Interviewer: The target is the catalytic N-terminal domain-containing protein of a bacterial pyrroline-5-carboxylate reductase: MLKEKIGFIGAGSMGSALIRSILEKRLVSSKNIWVCDKIPEKLSSFSERGVNTSVKIKPMIKGVDIIFIAIKPQDISEVLENLKNKIRSSQLIVSIVAGITTSYIKQKLSLEIPVVRVMPNSPALIGEGISAISPSGGTNIENIEIVKEILGTAGEIIEVPEELQDAVTGLSGSGPAYIYTLLEGLVEGE

The starting design is a 66-residue minibinder: MSSKESRKFKKQRQKQQIKLLIYLHELFKNAKTDDEKDEVLELAEENRPILNDEATDAFIELMSKN

Here is the predicted structure of the unmutated complex.
């Protein structure tokens, strides 16, 4: 069981699936997980399982070692602004936000923090997917191995140069897997 | 083919497609002349049926910046 504390920003389809995979595999204790989403209804099932929940991200930031950003691309600027000046370089960011580069995240935070960019595909929702991961420059091996361990609960991992991530996303033929997952959420949620 | 077998086949194909993109990327970065770079872009075009249009266009656009 990992000792690291993990915060999730976003409890949409992919964020929720990753949290469920972590809990099902008993990789991290529920007390060591935070989930943040502005929609309170997305948090209740996790709160019932002993996960720390909040509609705001600020209470989570200093309590975790690893921050997963699992939101829609249009929300990224607001989320990064809320992280700025509160997040520390000793923490690790894992981003599954389509089209958002590690350099963009580092620049918006004005901080040299390790960032791992991840693009899961649709089958990752059922643990049979492939995640293409791209660590930012200077990310140490221990952080990369922790990300692989977490994402490995949801499928296979292939490390790719970050500049190839958009081409890799194109293999789906309909856009990033995150966007496909969002469309499924809209059909069910609406 | 069962749903499980179909997902396994698609996963294997996606792995090979990703590896092909990585290989083409390495060829382009190791190319020393504009002619060698053009040959890699031509190879990417030849592999369009394997990669699809979107992935091939994105790769070529990326490499054209370099």
């Amino acid at each position: 069981m990992l000792k690291e504390k993990i915060g999730f920003i976003g409890a949409g389809s992919m964020g929720s699936a990753l949290i469920r995979s972590i809990l099902e595999k008993r990789l991290v204790s529920s007390k060591n997980i935070w989930v943040c989403d502005k929609i309170p209804e997305k948090l209740s099932s996790f709160s019932e399982r002993g996960v720390n929940t909040s509609v705001k991200i600020k209470p989570m930031i200093k309590g975790v070692d690893i921050i997963f950003i699992a939101i829609k691309p249009q929300d990224i600027s607001e989320v990064l602004e809320n992280l700025k000046n509160k997040i520390r370089s000793s923490q690790l960011i894992v981003s599954i936000v389509a089209g958002i580069t590690t350099s963009y995240i580092k620049q918006k935070l004005s901080l040299e923090i390790p960032v791992v960019r991840v693009m899961p595909n649709s089958p990752a929702l059922i643990g049979e997917g492939i995640s293409a991961i791209s660590p930012s420059g200077g990310t140490n091996i221990e952080n990369i191995e922790i990300v692989k361990e977490i994402l490995g609960t949801a499928g296979e991992i292939i490390e790719v140069p970050e500049e190839l991530q958009d081409a890799v996303t194109g293999l789906s033929g309909s856009g990033p897997a995150y966007i496909y997952t969002l469309l499924e959420g809209l059909v069910e949620g609406e | 083919m069962s749903s499980k077998e179909s997902r396994k086949f698609k996963k294997q194909r996606q792995k090979q497609q990703i590896k092909l993109l990585i290989y083409l990327h390495e060829l382009f970065k190791n190319a020393k002349t504009d002619d060698e770079k053009d040959e890699v872009l031509e190879l990417a075009e030849e592999n369009r049926p394997i990669l699809n249009d979107e992935a091939t266009d994105a790769f070529i656009e990326l490499m054209s910046k370099n």

Where does it sit?

Designer: Its first and third helices meet a largely hydrophobic target patch, including Ile130, Ile158, Val168 and Leu171, flanked by Glu156 and Glu163. Every residue numbered above 66 is the target's, and the others I name are the binder's. All structures and outcomes here are computed predictions, not measurements.

Interviewer: What does Asn52 to Gly do?

Designer: Asn52, in a loop, hydrogen-bonds to the Gly170 backbone. The mutant comes out ahead in the prediction and becomes the template, our running best. Gly52 holds no lasting contact, so the contacts don't explain the gain; glycine may ease the turn.

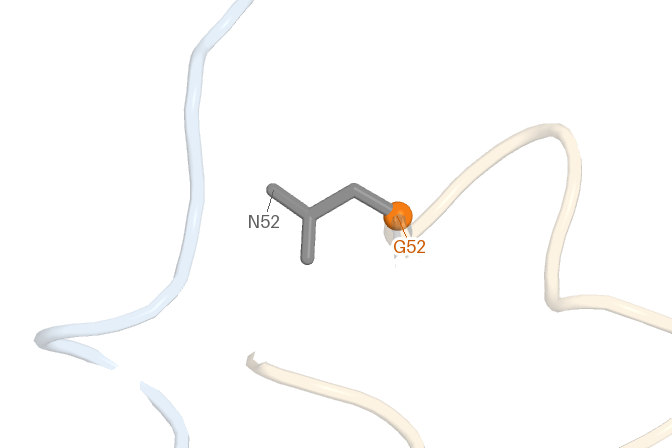
Asn52 to Gly, with no target residue close enough to draw; close-ups show old side chains gray, new ones orange and target residues blue. The close-ups each come from a single predicted structure, whose polar contacts are dashed; the text counts only contacts that most of the models share.

Interviewer: And Gln14 to Leu with Asn66 to Gln?

Designer: Gln14, in helix 1, grazes Asn121, Ile130, Leu171 and Ser172; terminal Asn66 has no stable partner. The pair comes out ahead, and both join the template. Leu14 nestles against Ile130, Leu171 and Gly173, while Gln66 hydrogen-bonds to Glu163. Hydrophobic fit or longer reach could be responsible.

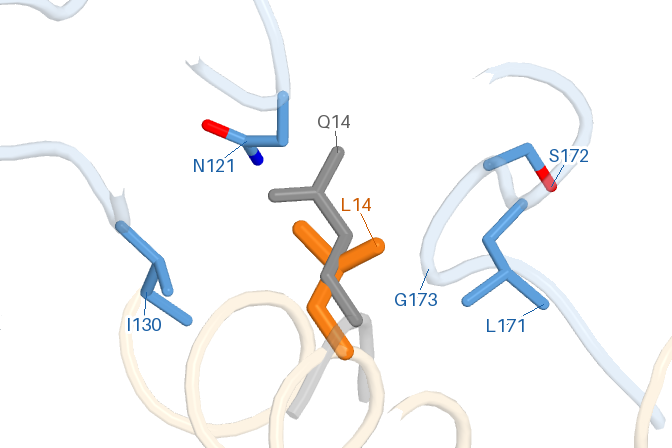
Gln14 to Leu, with target Asn121, Ile130, Leu171 and Gly173.

Interviewer: His25 to Phe with Ala55 to Lys?

Designer: His25, in helix 1, lies against Pro161 and Leu164 and hydrogen-bonds to Glu163. Ala55, in helix 3, touches Gly170 and Leu171. This mutant falls far behind in the prediction. The binder shifts, Phe25 lacks the hydrogen bond, and Lys55 meets nonpolar Val168. Either edit could hurt.

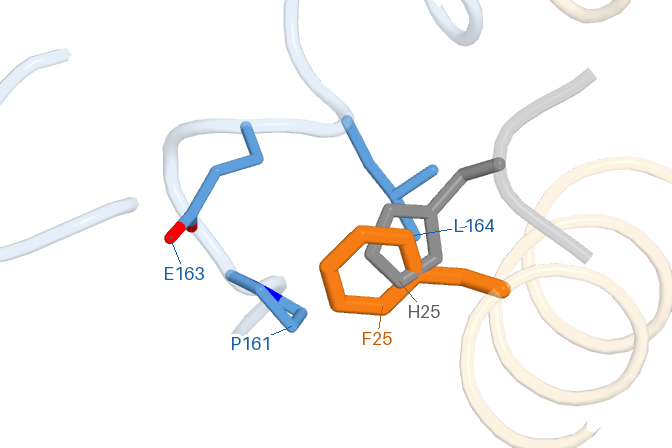
His25 to Phe, with target Pro161, Glu163 and Leu164.

Interviewer: What about Gln16 to Val with Leu62 to Glu?

Designer: Gln16, in helix 1, touches Leu183, and Leu62, in helix 3, touches Glu163. The prediction is about level, so the template stays. Val16 adds Tyr180, but Glu62 sits near the likewise negative Asp166, perhaps offsetting that.

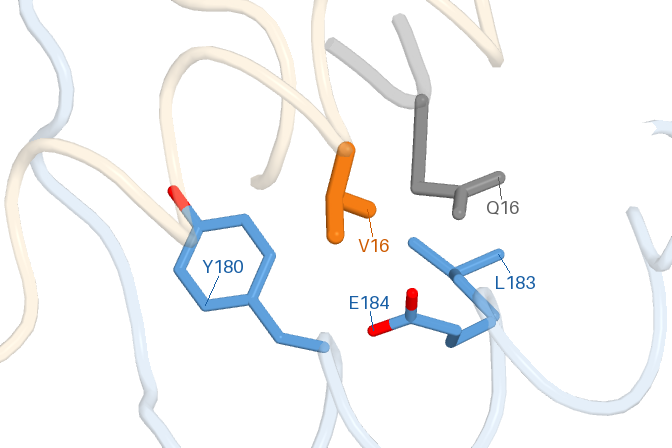
Gln16 to Val, with target Tyr180, Leu183 and Glu184.

Interviewer: His25 to Leu alone?

Designer: Replacing that partner of Glu163 puts the mutant far behind. Leucine keeps Pro161 and Leu164 but loses Glu163, and the binder moves. Since phenylalanine also lacks the hydrogen bond, I infer that hydrophobic contact is not enough here.

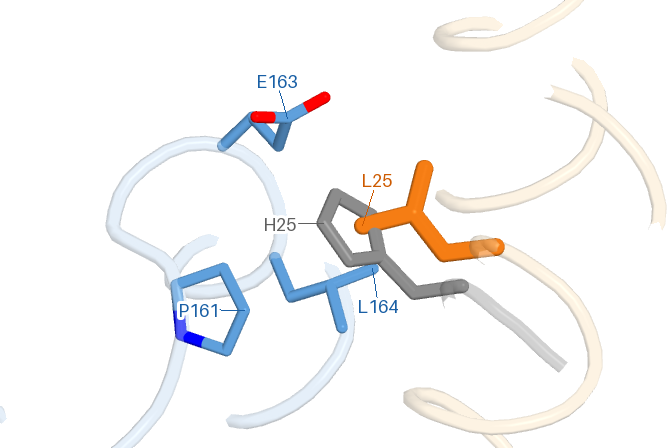
His25 to Leu, with target Pro161, Glu163 and Leu164.

Interviewer: Met1 to Asn?

Designer: Met1, at the chain's tip, has no lasting target contact. The mutant comes out about even and isn't kept. Asparagine finds no partner either, which probably explains it.

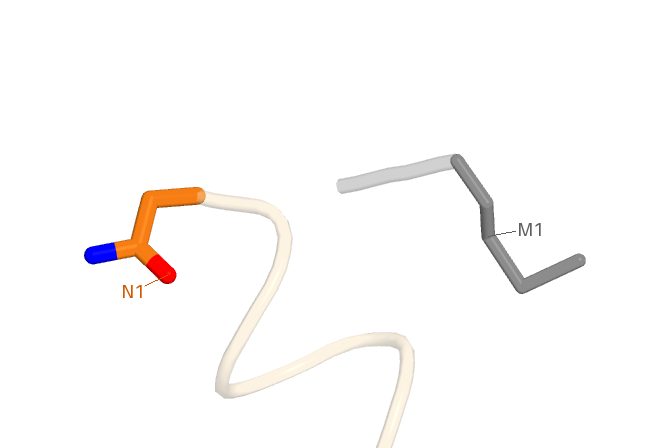
Met1 to Asn, with no target residue close enough to draw.

Interviewer: Phe9 to Gly?

Designer: Phe9, in helix 1, leans on Tyr180. The prediction hardly changes, and the template stands. That contact disappears, as does Gln16's with Leu183, suggesting both are dispensable.

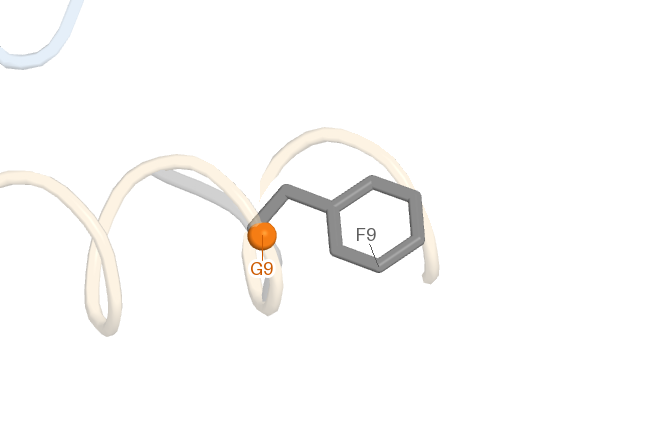
Phe9 to Gly, with no target residue close enough to draw.

Interviewer: How does Ile50 to Phe fare?

Designer: Ile50, in helix 2, touches Ile179. This mutant roughly ties and is set aside. The ring also reaches Tyr180 and Leu183, but extra contact there seems to add little.

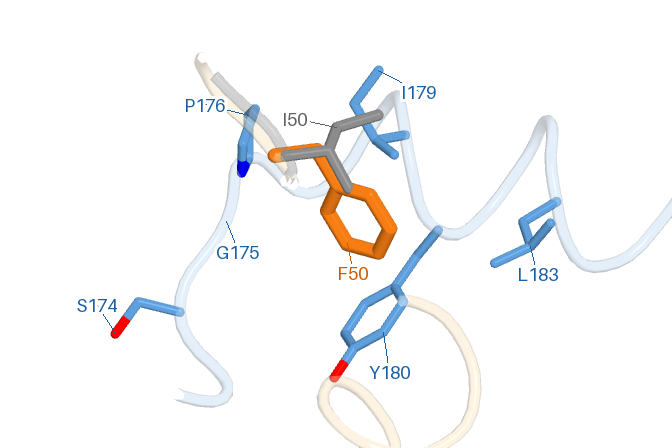
Ile50 to Phe, with target Ile179, Tyr180 and Leu183.

Interviewer: Ile22 to Met with Ile50 to Leu?

Designer: Ile22, in helix 1, rests on Val160, and Ile50 on Ile179. The result is about level, so neither edit is kept. Both replacements retain those partners, probably because they remain hydrophobic and similar in size.

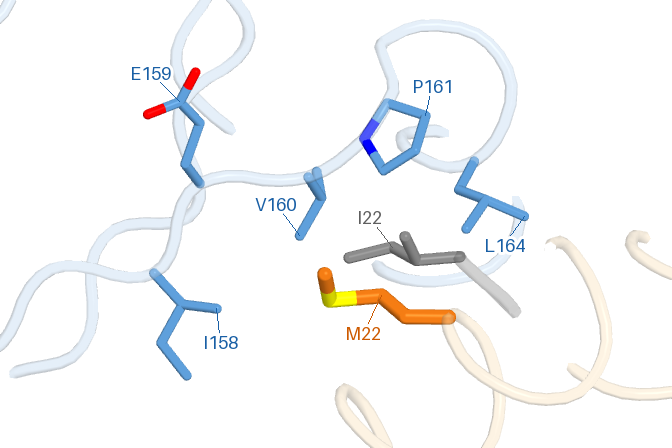
Ile22 to Met, with target Ile158, Val160 and Leu164.

Interviewer: Arg13 to Ser with Ala55 to Asp?

Designer: Arg13, in helix 1, lies along Gly173, Ser174, Gly175 and Tyr180; Ala55 meets Gly170 and Leu171. The prediction puts this pair far behind. Ser13 loses touch, Asp55 hydrogen-bonds to Ser172, and in the shifted binder Leu14 leaves Leu171 and Gly173. Lost reach or a charge in a snug spot might be the cause.

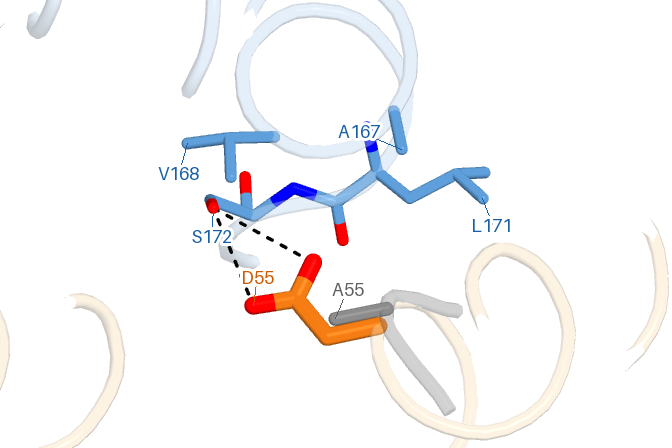
Ala55 to Asp, with target Ala167, Val168, Leu171 and Ser172.

Interviewer: Ile18 to Trp with Leu62 to Asn?

Designer: Ile18, in helix 1, contacts Ile158 and Val168, and Leu62 contacts Glu163. The mutant comes out behind. Trp18 adds Ile130 and Leu171, and Asn62 hydrogen-bonds to Asp166 and the Glu163 backbone, yet the binder is displaced. The ring may be too bulky, though its effect isn't isolated.

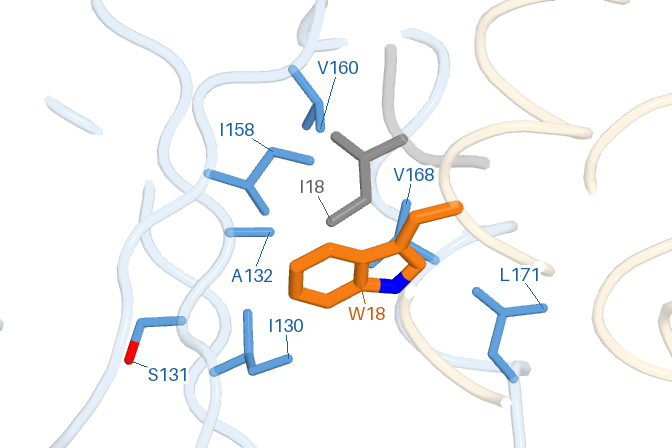
Ile18 to Trp, with target Ile130, Ile158, Val168 and Leu171.

Interviewer: Lys10 to Tyr?

Designer: Lys10, in helix 1, touches Gly173. The prediction is about even, leaving the template unchanged. Tyrosine only brushes Asn121 and Ser172, so this position probably contributes little.

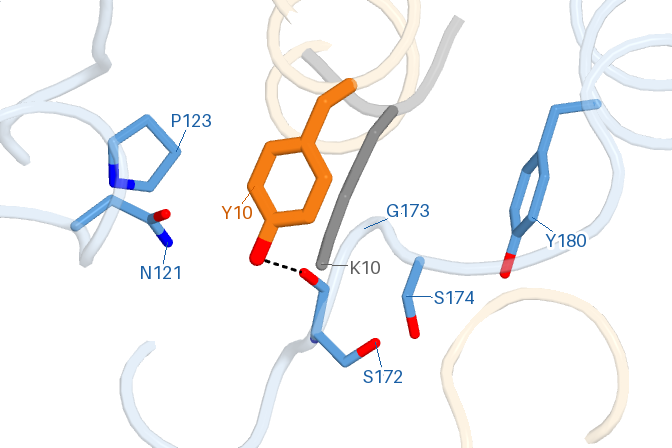
Lys10 to Tyr, with target Asn121, Ser172 and Gly173.

Interviewer: And Lys19 to Tyr?

Designer: Lys19, also in helix 1, has no consistent target partner. This mutant comes out ahead in the prediction and becomes the template. Tyr19 settles against Ile158, plausibly extending the hydrophobic interface.

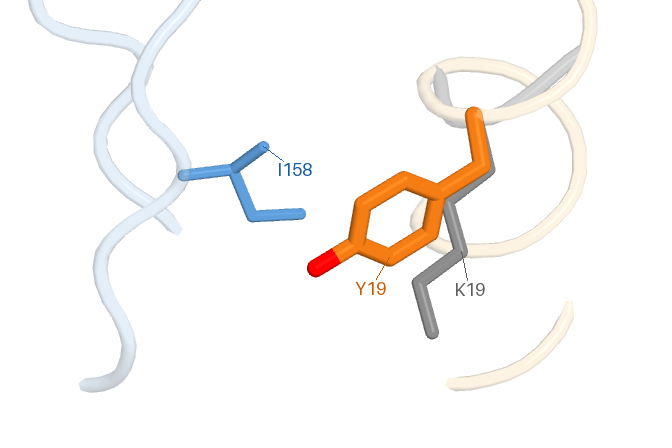
Lys19 to Tyr, with target Ile158.

Interviewer: Leu21 to Arg?

Designer: Leu21, in helix 1, sits among Ala167, Val168 and Leu171. The mutant lands far behind. It cannot be placed reliably on the target, probably because this nonpolar hollow cannot accommodate a long, charged side chain.

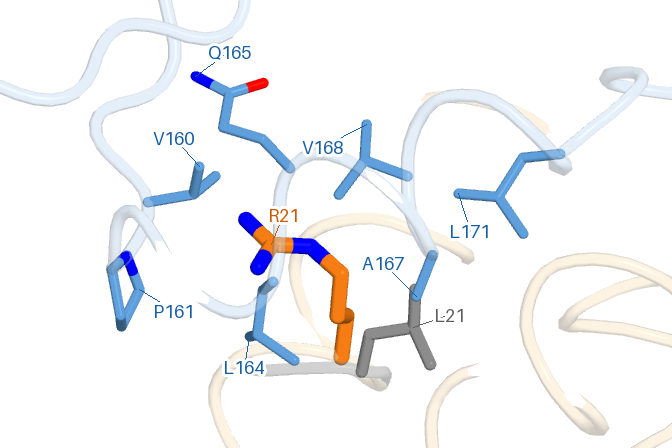
Leu21 to Arg, overlaid on the template's pose, with target Ala167, Val168 and Leu171.

Interviewer: What about Tyr19 to Arg?

Designer: Tyr19 rests on Ile158, and replacing it leaves the mutant behind in the prediction. Arginine gives up Ile158 and merely skims Val187. Like lysine, it seems less suited than a ring to covering that hydrophobic surface.

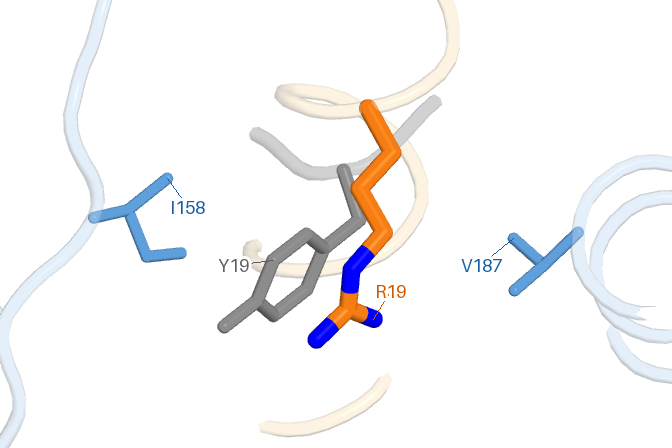
Tyr19 to Arg, with target Ile158 and Val187.

Interviewer: Ile50 to Phe with Gln66 to Arg?

Designer: In this template Ile50 grazes Ser174 and Pro176, while Gln66 hydrogen-bonds to Glu163. The pair comes out behind. Phe50 just brushes Gly175, and Glu163 loses both that bond and its salt bridge with binder Lys29. Phe50 was neutral on an earlier template, so I suspect Arg66.

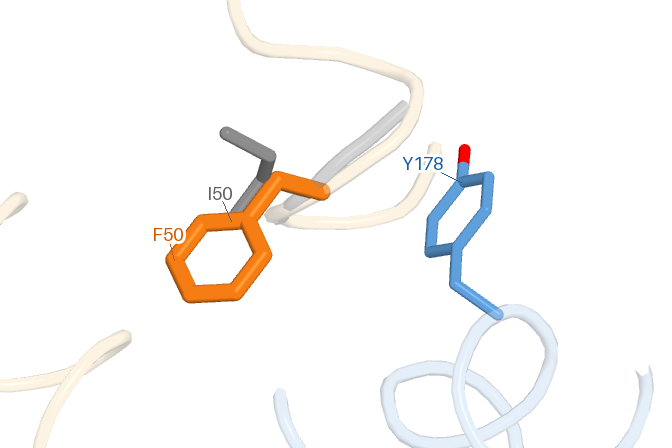
Ile50 to Phe, with target Tyr178.

Interviewer: Arg13 to Lys with Ala58 to Leu?

Designer: Arg13 touches Gly173 and hydrogen-bonds to the Gly175 backbone; Ala58, in helix 3, sits against Ala167. In the prediction this mutant drops far behind, with no trustworthy placement. Lysine may not reproduce arginine's bonding, or leucine may crowd Ala167.

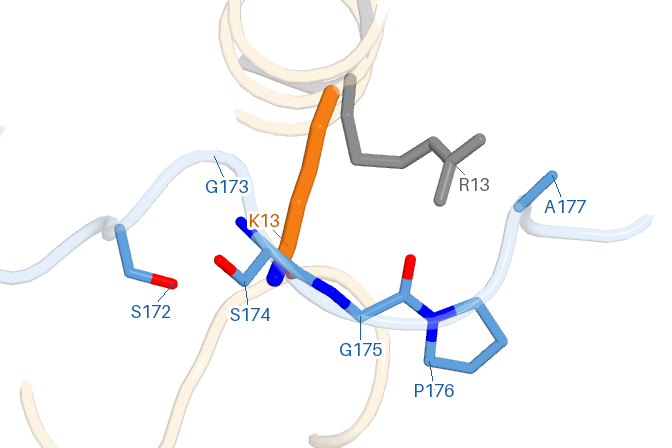
Arg13 to Lys, overlaid on the template's pose, with target Gly173, Ser174 and Gly175.

Interviewer: Which design is best overall?

Designer: The one carrying Asn52 to Gly, Gln14 to Leu, Asn66 to Gln and Lys19 to Tyr, which comes out far ahead of the start in the prediction: MSSKESRKFKKQRLKQQIYLLIYLHELFKNAKTDDEKDEVLELAEENRPILGDEATDAFIELMSKQ

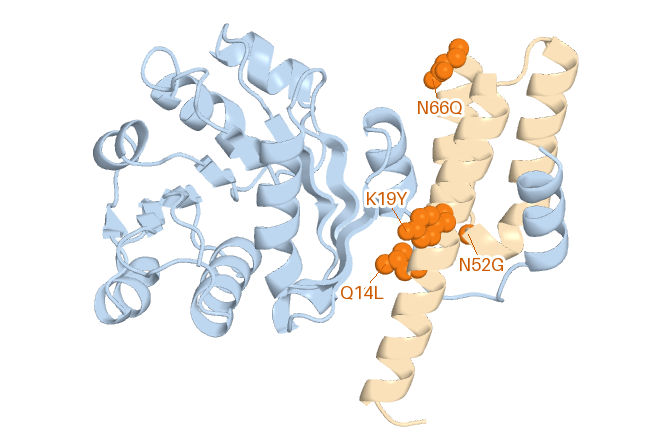
The final complex, target pale blue and binder pale orange, with side chains changed from the start as orange spheres.

Interviewer: So what does this target want?

Designer: The predictions favor a hydrophobic face on binder helix 1: Leu14, Ile18, Leu21 and Ile22 over target Ile130, Ile158, Val160, Val168 and Leu171, extended by aromatic Tyr19. Polar binder residues surround it. His25, Lys29 and Gln66 engage Glu163, Lys11 and Lys15 pair with Glu156, and Arg13 and Gln17 bond to the target's loop backbone. Glycine is favored at 52, while positions 1, 9, 10 and 50 appear tolerant.

They disfavor arginine at 19 or 21 and the loss of His25's hydrogen bond. Less certainly, since the edits came in pairs, they favor keeping arginine at 13 and small alanines at 55 and 58, and avoiding tryptophan at 18.